# Nanobody design against a Streptomyces acyl carrier protein

The target was an acyl carrier protein from an unclassified Streptomyces, and the sequence used may be one domain of it. Its site was a largely helical surface, with a short loop and a mix of nonpolar and charged side chains.

Target sequence: MPRLDSSRPASPAPPVPPLSRVREDLAGHVRRALGRTLGVPPGGLTDGRAGLRQLGVGSMAALELQRRLEAELGVPVSLHVVLTAAVVDDLIDHVTARYEQAAA

Starting nanobody (VHH) sequence: DVQLVESGGGLVQPGGSLRLSCAASGRPVSLHVMGWFRQAPGKAREFVVAIDRDGRTEDAVSLEGRFTISRDNAKNTVYLQINSLRPEDTAVYYCASGVPNKRAPLADQNYYDYWGQGTLVTVSS

Folding the sequences together gives this model.
């Protein structure tokens, strides 16, 4: 399977964020929230293809992560998706879709 | 946790200018509505100015364009530039963060779910 990593653009951003920048910003936020939930530095969570259960996201961590993301972002986050996401990128895609739905 | 911390208040002379800062943590300012409100002694809290995700701003007409919001996404900080200060601008100024909703009225306090503790601006009479 090809590896699809999320990455931040290195160049200066324009004042109005483009839609691709939204996913990048949300990815960074999700990784920071995940790191706080697991007690690890966010630099160790840059691989979007890492397995959530392999990283230590069980039922209690999933609930904490879901509550944290909802409080921080102000958009609904499905606990079912947090519990069942195979990789970090799946969680990021879910959060991005919910943000875009709320912001539309 | 989401936290908003205002700074930059103080005593200024009429006609002066002042820039307030609001440092946000836990919530990216680039993805949310950010607003400034104020409360003068004995008065209700009133809307000053806000900026949405797309950079669109709205300000209170009564303030005659003297208040400008901007943000620095890299610092996760928003600013309030206050020009041509008048004694009636004396108030506690609050930073607020609202949900990402393009249909929300930016002036409606009910769309802001996080608030700072405020910073006092005093304009000498």
């Amino acid at each position: 399977m090809p590896r699809l990593d999320s990455s931040r653009p290195a160049s200066p951003a324009p004042p109005v964020p483009p839609l691709s920048r939204v996913r990048e910003d949300l990815a960074g936020h999700v990784r920071r929230a995940l790191g706080r939930t697991l007690g690890v530095p966010p630099g160790g969570l840059t691989d979007g293809r890492a397995g959530l259960r392999q990283l230590g996201v069980g039922s209690m961590a999933a609930l904490e992560l879901q509550r944290r993301l909802e409080a921080e972002l102000g958009v609904p986050v499905s606990l079912h998706v947090v519990l069942t996401a195979a990789v970090v990128d799946d969680l990021i895609d879910h959060v991005t879709a919910r943000y875009e739905q709320a912001a539309a | 946790d989401v936290q908003l911390v205002e700074s930059g208040g103080g005593l200024v002379q009429p006609g002066g200018s002042l820039r307030l800062s609001c440092a946000a943590s836990g919530r990216p300012v680039s993805l949310h509505v950010m607003g400034w409100f104020r409360q003068a002694p004995g008065k209700a809290r009133e809307f000053v100015v806000a900026i949405d995700r797309d950079g669109r701003t709205e300000d209170a007409v009564s303030l005659e364009g003297r208040f400008t919001i901007s943000r620095d996404n890299a610092k996760n900080t928003v600013y309030l530039q206050i020009n041509s200060l008048r004694p009636e601008d004396t108030a506690v100024y609050y930073c607020a963060s609202g949900v990402p909703n393009k249909r929300a009225p930016l002036a409606d306090q009910n769309y802001y779910d996080y608030w700072g503790q405020g910073t006092l601006v005093t304009v000498s009479s």

All structures and effects on binding came from a prediction model and its scoring of the interface, not from measurement. Numbering is sequential along each chain and follows no antibody scheme.

At the start, the binder's CDR1 made most of the contacts, spanning the target's Val22 to His29, Ala71 to Leu73, and Tyr99. CDR2, CDR3 and the framework residue Val2 added the rest. Each round mutated the best design so far, the incumbent, and was compared with it. All mutations refer to the binder.

Round 1. R53D+P100Y was inferior to the starting design by the score. The binder's Arg53 in CDR2 and Pro100 in CDR3 had both rested on the target's Tyr99, with Pro100 also touching Val75. The variant could not be placed with confidence. A short acid may have covered Tyr99 poorly, or replacing the rigid proline may have reshaped CDR3.

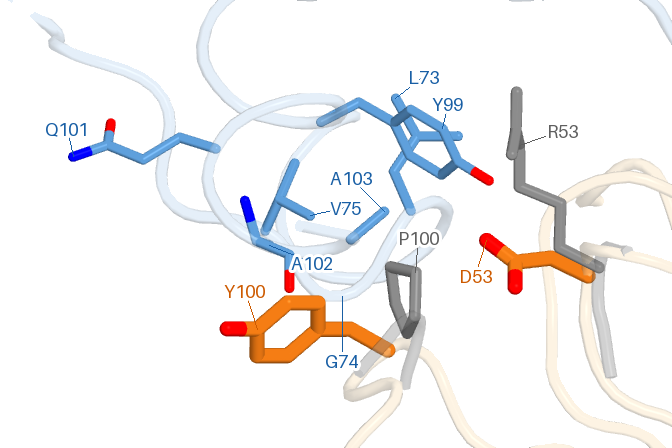
R53D+P100Y laid onto the earlier pose near the target's Val75 and Tyr99, with old side chains gray, new ones orange and target residues blue. Only one of the repeated predictions is pictured each time, with dashes for its possible hydrogen bonds; the discussion ignores those that don't recur across predictions.

Round 2. S30P+L31F, both in CDR1, also scored as inferior. Ser30 had hydrogen-bonded to the target's Asp25, while Leu31 lay against the target's Val22, Leu26 and Tyr99 and bonded to Tyr99 through its backbone. No reliable pose emerged. Proline lacks serine's hydroxyl and constrains the loop, and phenylalanine may have been too broad for leucine's place.

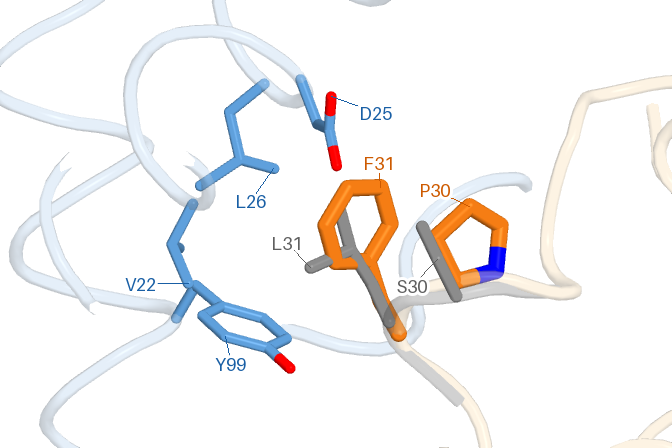
S30P+L31F on the earlier pose, with the target's Val22, Asp25, Leu26 and Tyr99.

Round 3. The score rated L31W+D54E inferior to the incumbent. The binding mode became uncertain. Since Asp54 in CDR2 had only grazed the target's Val16, the likelier cause was a large indole in the nonpolar patch that Leu31 had filled, though the mutations were not separated.

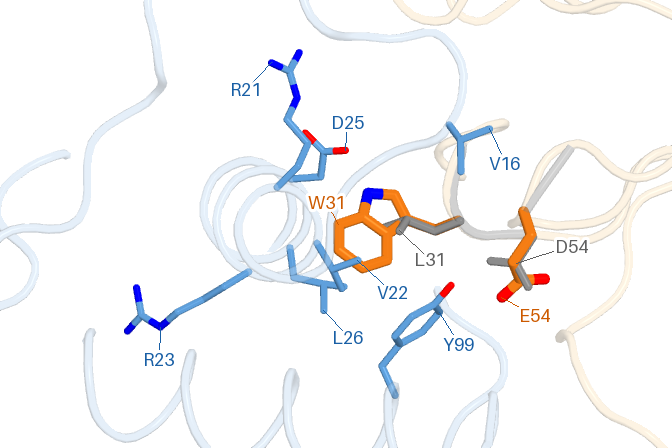
L31W+D54E on the earlier pose, near the target's Val16, Val22, Leu26 and Tyr99.

Round 4. V99D+N101Q proved inferior by the score. These CDR3 residues had made only light contact, Val99 with the target's Gly74 and Asn101 with Ala102, yet the variant had no dependable pose. A carboxylate near the backbone carbonyls of the target's loop could have been unfavorable, but such faint contacts explain little.

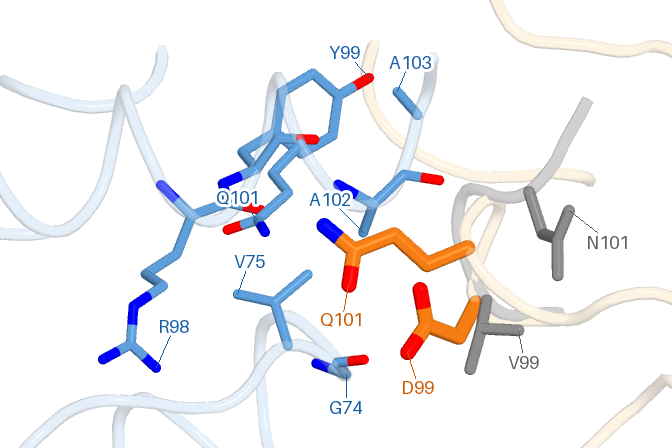
V99D+N101Q on the earlier pose, beside the target's Gly74, Val75 and Ala102.

Round 5. L31T+P100S was inferior by the score, and the starting design remained the incumbent. Small hydroxyl-bearing residues replaced two nonpolar contacts with the target's Tyr99, one from CDR1 and one from CDR3, and the model found no convincing pose. With larger and smaller replacements now tried, shape seemed to matter at these positions, although neither had been changed alone.

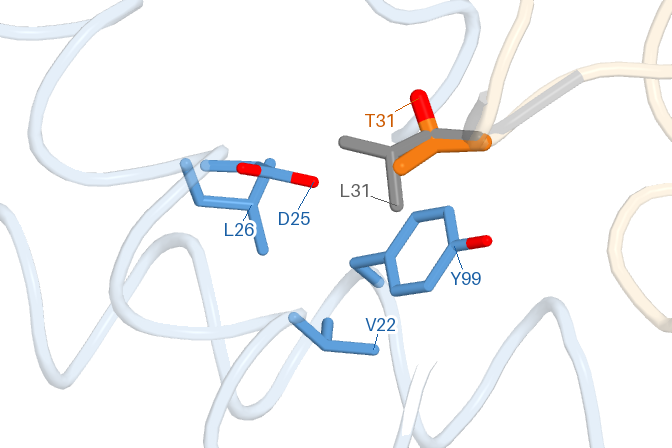
L31T on the earlier pose, facing the target's Val22, Asp25, Leu26 and Tyr99.

Round 6. G26L+S30Y was far superior by the score and became the incumbent. In CDR1, Gly26 had scarcely reached the target's His29 and Glu72, whereas leucine packed against Arg36 and Glu72, plausibly along the nonpolar stems of those charged side chains. Tyr30 gave up serine's bond to Asp25 and had no stable contact.

Elsewhere, the binder's Thr57, Asp59 and Val61 picked up contacts with the target's Ser11, Ala10 and Ser6 respectively, while Leu31 lost Val22. The new leucine packing was a plausible source of the gain, but this round could not apportion credit.

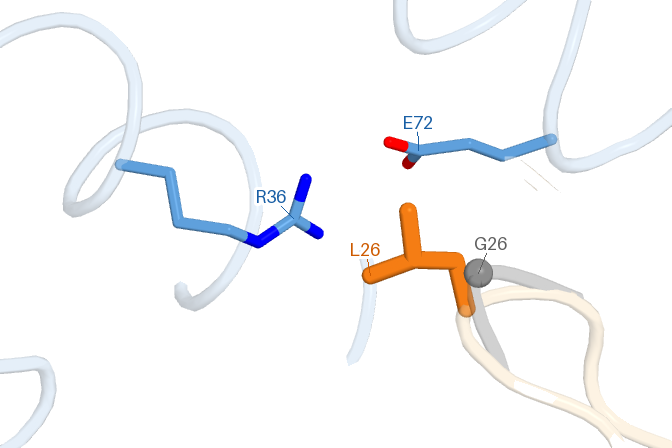
G26L beside the target's Arg36 and Glu72, with the old binder laid onto the new pose.

Round 7. Y111E scored as superior and was carried forward. Neither tyrosine nor glutamate at this CDR3 position held a lasting contact with the target, so the effect was presumably indirect. The binder's Tyr30 now packed on the target's Asp25 and hydrogen-bonded to Arg32. Meanwhile, the binder's Arg53 lost a contact with Ala103, and Thr57 lost its bond to Ser11.

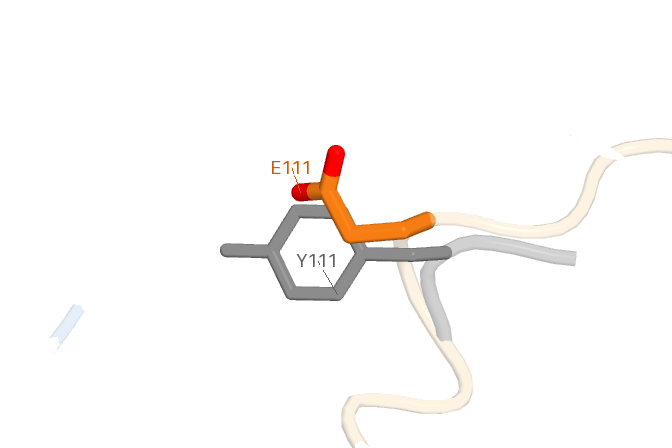
Y111E, with no target residue near enough to be drawn.

Round 8. By the score, R53W+P105V was inferior to the new incumbent. The binder's Arg53 had packed on the target's Val22 and Tyr99 and formed a salt bridge with Asp25. Tryptophan lay against Val16 and Pro17 instead. Val105 in CDR3 just brushed the target's Arg3, where proline had had no regular contact. The binder's Tyr30 also lost Asp25 and Arg32, and Arg56 lost Ala13, so the cost may have come from disturbing neighboring contacts.

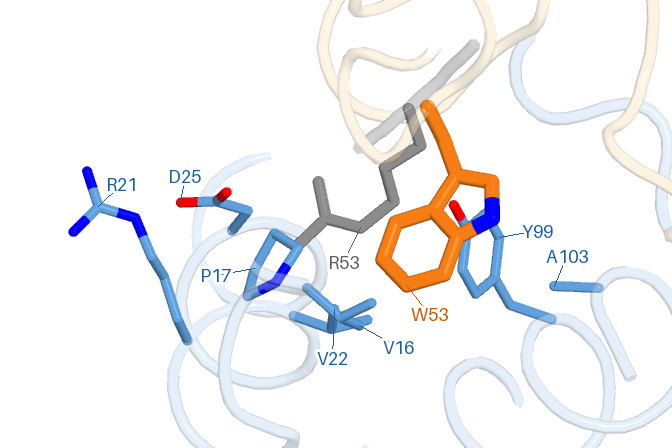
R53W among the target's Val16, Pro17, Val22, Asp25 and Tyr99.

Round 9. R56D+E58T, both in CDR2, came out inferior by the score. Arg56 had packed on the target's Ala13, which the shorter aspartate hardly reached, and threonine lost the faint contact between Glu58 and the target's Ala10. Reduced packing on the target's N-terminal stretch was a possible cause, though the changes were small.

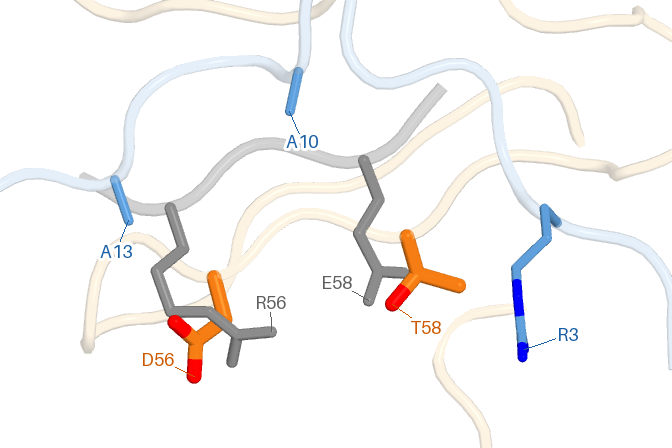
R56D+E58T with the target's Arg3, Ala10 and Ala13.

Round 10. R53Y+T57N was superior by the score and took over as incumbent. In CDR2, Tyr53 only skimmed the target's Val22 and Tyr99 and gave up arginine's salt bridge to Asp25. Asn57 lost threonine's light contacts with Ala10 and Ser11, and the binder's Val61 stopped packing on Ser6.

The gains were in CDR3, where Pro100 formed a backbone-to-backbone hydrogen bond with the target's Ala103 and the binder's Arg103 bonded to the backbone of Ala104. The pair may have let CDR3 settle against the end of the target's chain. The salt bridge was evidently dispensable.

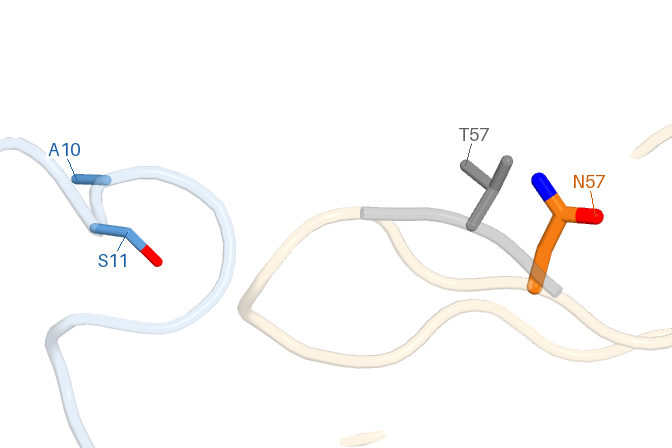
T57N next to the target's Ala10 and Ser11.

Round 11. The reversion L26G was far inferior by the score. Leucine's packing on the target's Arg36 and Glu72 gave way to glancing contact with His29 and Glu72. The pose shifted, and the binder's Arg103 lost its bond to Ala104. This single mutation showed that the binder's Leu26 mattered in its own right, probably by anchoring one edge of the interface.

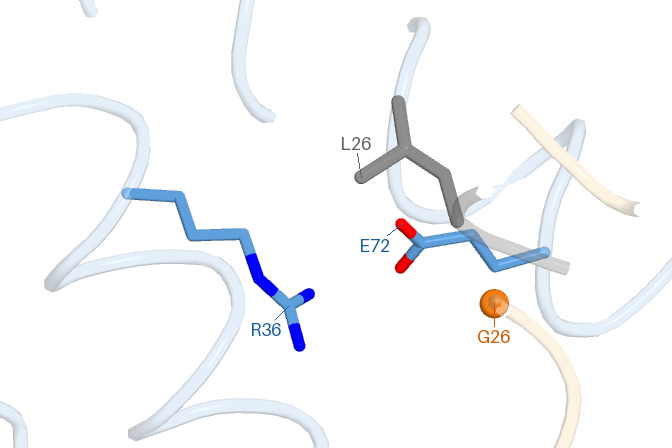
L26G opposite the target's Arg36 and Glu72.

Round 12. K102L+R103D scored as far inferior to the incumbent. In CDR3, Lys102 had shared a backbone hydrogen bond with the target's Ala103, and Arg103 had bonded to the backbone of Ala104. The variant had no trustworthy pose. Leucine could in principle keep a backbone bond, but aspartate cannot donate one to a carbonyl as arginine can. Losing two positive charges near the target's C-terminus may also have hurt.

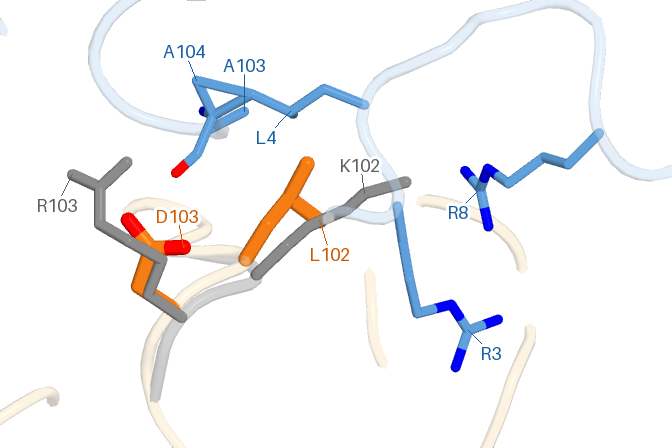
K102L+R103D on the earlier pose, near the target's Arg3, Arg8, Ala103 and Ala104.

Round 13. The score placed P28Y+P100L far below the incumbent. Pro28 in CDR1 had sat against the target's His29 and Leu73, while Pro100 in CDR3 packed on Tyr99 and Ala103 and bonded to the latter's backbone. The model could not settle on a pose. Both prolines probably supplied loop rigidity as well as compact packing, though their shares could not be separated.

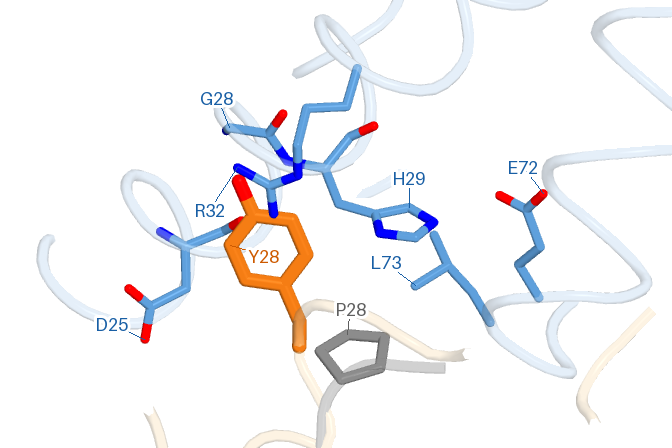
P28Y on the earlier pose, with the target's His29, Glu72 and Leu73.

Round 14. R27Y alone was far inferior by the score. Arg27 in CDR1 had hydrogen-bonded to the backbone of the target's Ala71 and Glu72, and with tyrosine the placement became unreliable. Carbonyls exposed at the end of a helix suit a positive group with several donors, which a tyrosine hydroxyl probably could not replace.

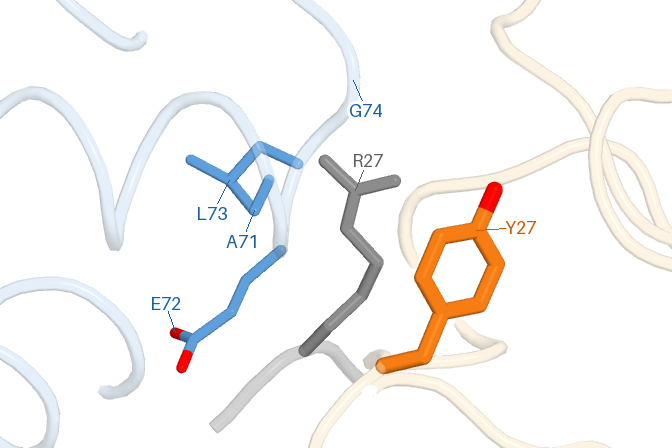
R27Y beside the target's Ala71, Glu72, Leu73 and Gly74.

Round 15. R27S was likewise far inferior by the score. Again no credible pose was found. Serine is polar but uncharged, and was probably too short to reach the backbone of the target's Ala71 and Glu72. The result suggested that tyrosine's bulk was not the whole problem and that arginine's own chemistry was needed.

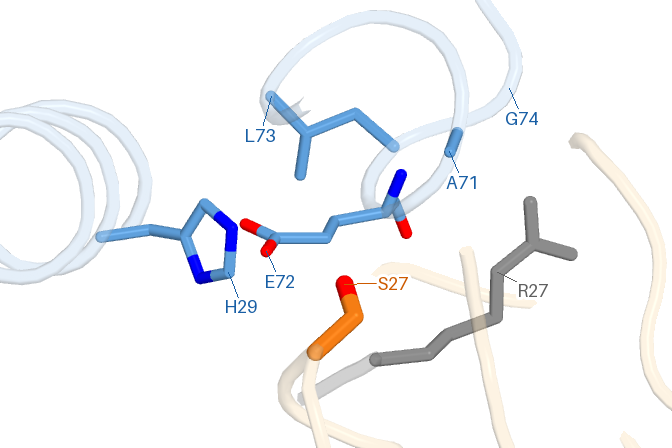
R27S on the earlier pose, near the target's His29, Ala71, Glu72 and Leu73.

Round 16. For R56W, the score was far inferior to the incumbent's. By this stage Arg56 in CDR2 had no persistent contact with the target, yet tryptophan left the complex without a well-defined pose. The contacts do not explain this result.

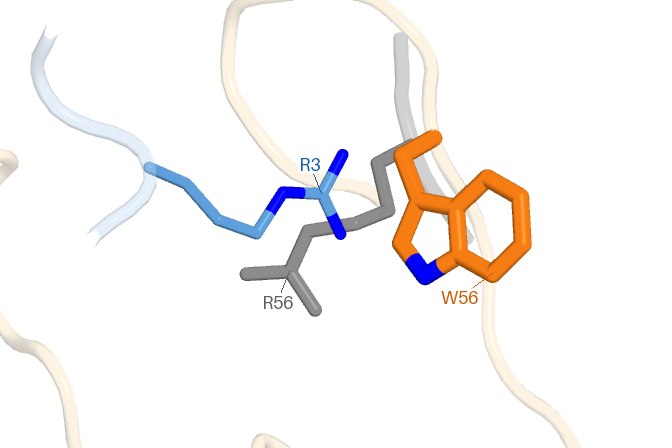
R56W on the earlier pose, with the target's Arg3.

Round 17. L26K was inferior by the score. Lysine kept leucine's packing on the target's Glu72 but lost Arg36, and its positive charge came close to the target's Arg68. The binder's Tyr30 also lost its contacts with Asp25 and Arg32. Lysine's carbon chain may have done part of leucine's job, which would explain a smaller penalty than glycine's, while its charge suited the nearby arginines poorly.

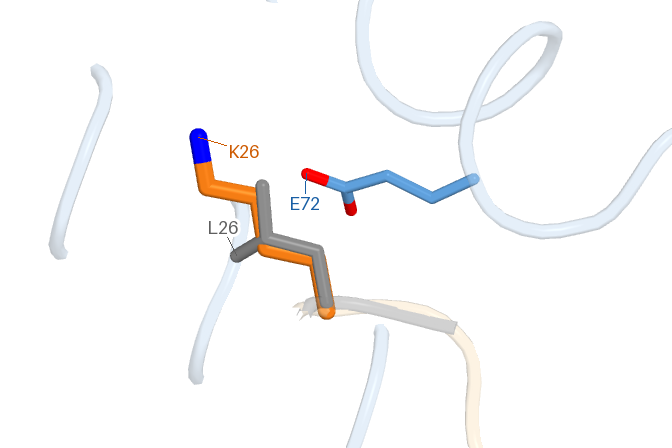
L26K by the target's Glu72, with the old binder laid onto the new pose.

Round 18. L26V+D113E was rated far inferior by the score. The binder's Leu26 had packed on the target's Arg36 and Glu72, whereas Asp113 in CDR3 had only skirted Gly74. The variant's position on the target was uncertain. Valine is shorter and branches nearer the backbone, so it may not have reached leucine's partners, but D113E could also have contributed.

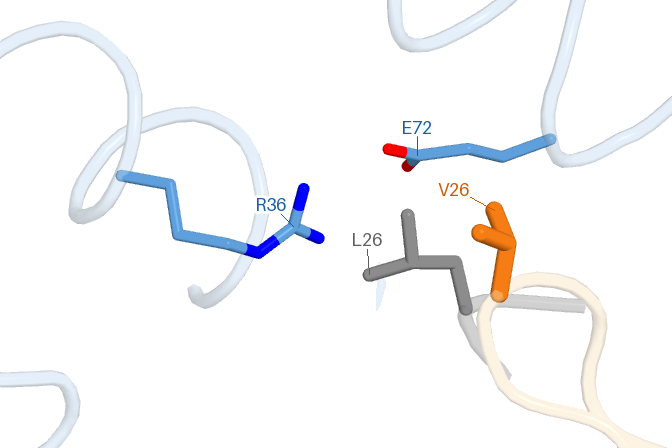
L26V on the earlier pose, facing the target's Arg36 and Glu72.

Round 19. R27L+D54V was far inferior by the score. Leucine's side chain cannot make the hydrogen bonds that Arg27 had made to the target's Ala71 and Glu72, and no secure pose resulted. Asp54 in CDR2 had had no consistent contact, so the loss of arginine was the likelier cause, in line with rounds 14 and 15.

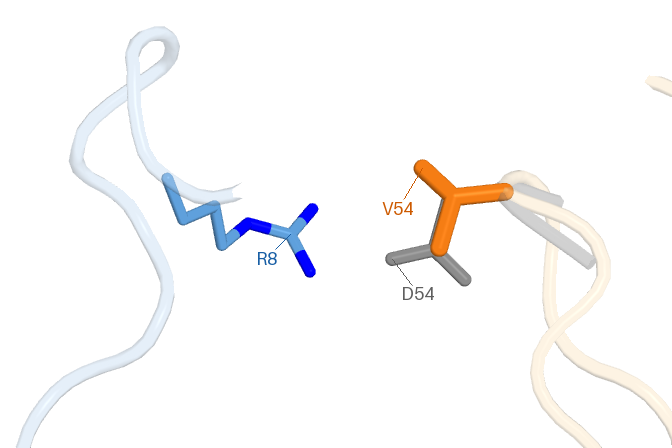
D54V on the earlier pose, near the target's Arg8.

The best design overall was the incumbent from round 10, carrying G26L+S30Y+R53Y+T57N+Y111E. It was far superior to the starting design by the score, and its interface was predicted with confidence.

Final nanobody sequence: DVQLVESGGGLVQPGGSLRLSCAASLRPVYLHVMGWFRQAPGKAREFVVAIDYDGRNEDAVSLEGRFTISRDNAKNTVYLQINSLRPEDTAVYYCASGVPNKRAPLADQNEYDYWGQGTLVTVSS

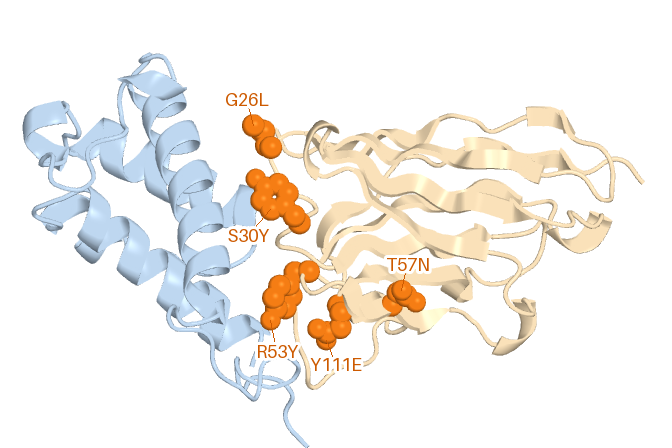
The whole final complex, with the target pale blue, the binder pale orange and side chains that differ from the start as orange spheres.

The predictions favored an interface led by CDR1, with the clearest evidence at two binder positions. Position 26 needed a nonpolar side chain long enough to lie against the target's Arg36 and Glu72, and leucine was the best tried. Position 27 needed arginine, bonded to the backbone of Ala71 and Glu72.

Other preferences rested on paired mutations or on modelled contacts alone. In CDR1, the predictions favored Pro28 against the target's His29 and Leu73, Tyr30 against Asp25 and Arg32, and the medium-sized Leu31 against the target's Asp25, Leu26 and Tyr99. In CDR3, they favored Val99 on the target's Gly74, a compact Pro100 on Tyr99 and Ala103, and Lys102 and Arg103 bonding to the backbone of Ala103 and Ala104. The binder's Val2, His32 and Tyr114 also contacted the target's Ala71 to Leu73 but were never varied.

The predictions argued against glycine or lysine at binder position 26, any tested replacement of Arg27, and tryptophan at 56. Less directly, they disfavored resizing Leu31, replacing Pro28 or Pro100, and placing an acid at 99 or 103. They also favored keeping Glu111 and the Tyr53 and Asn57 pair, whose benefit appeared to be indirect.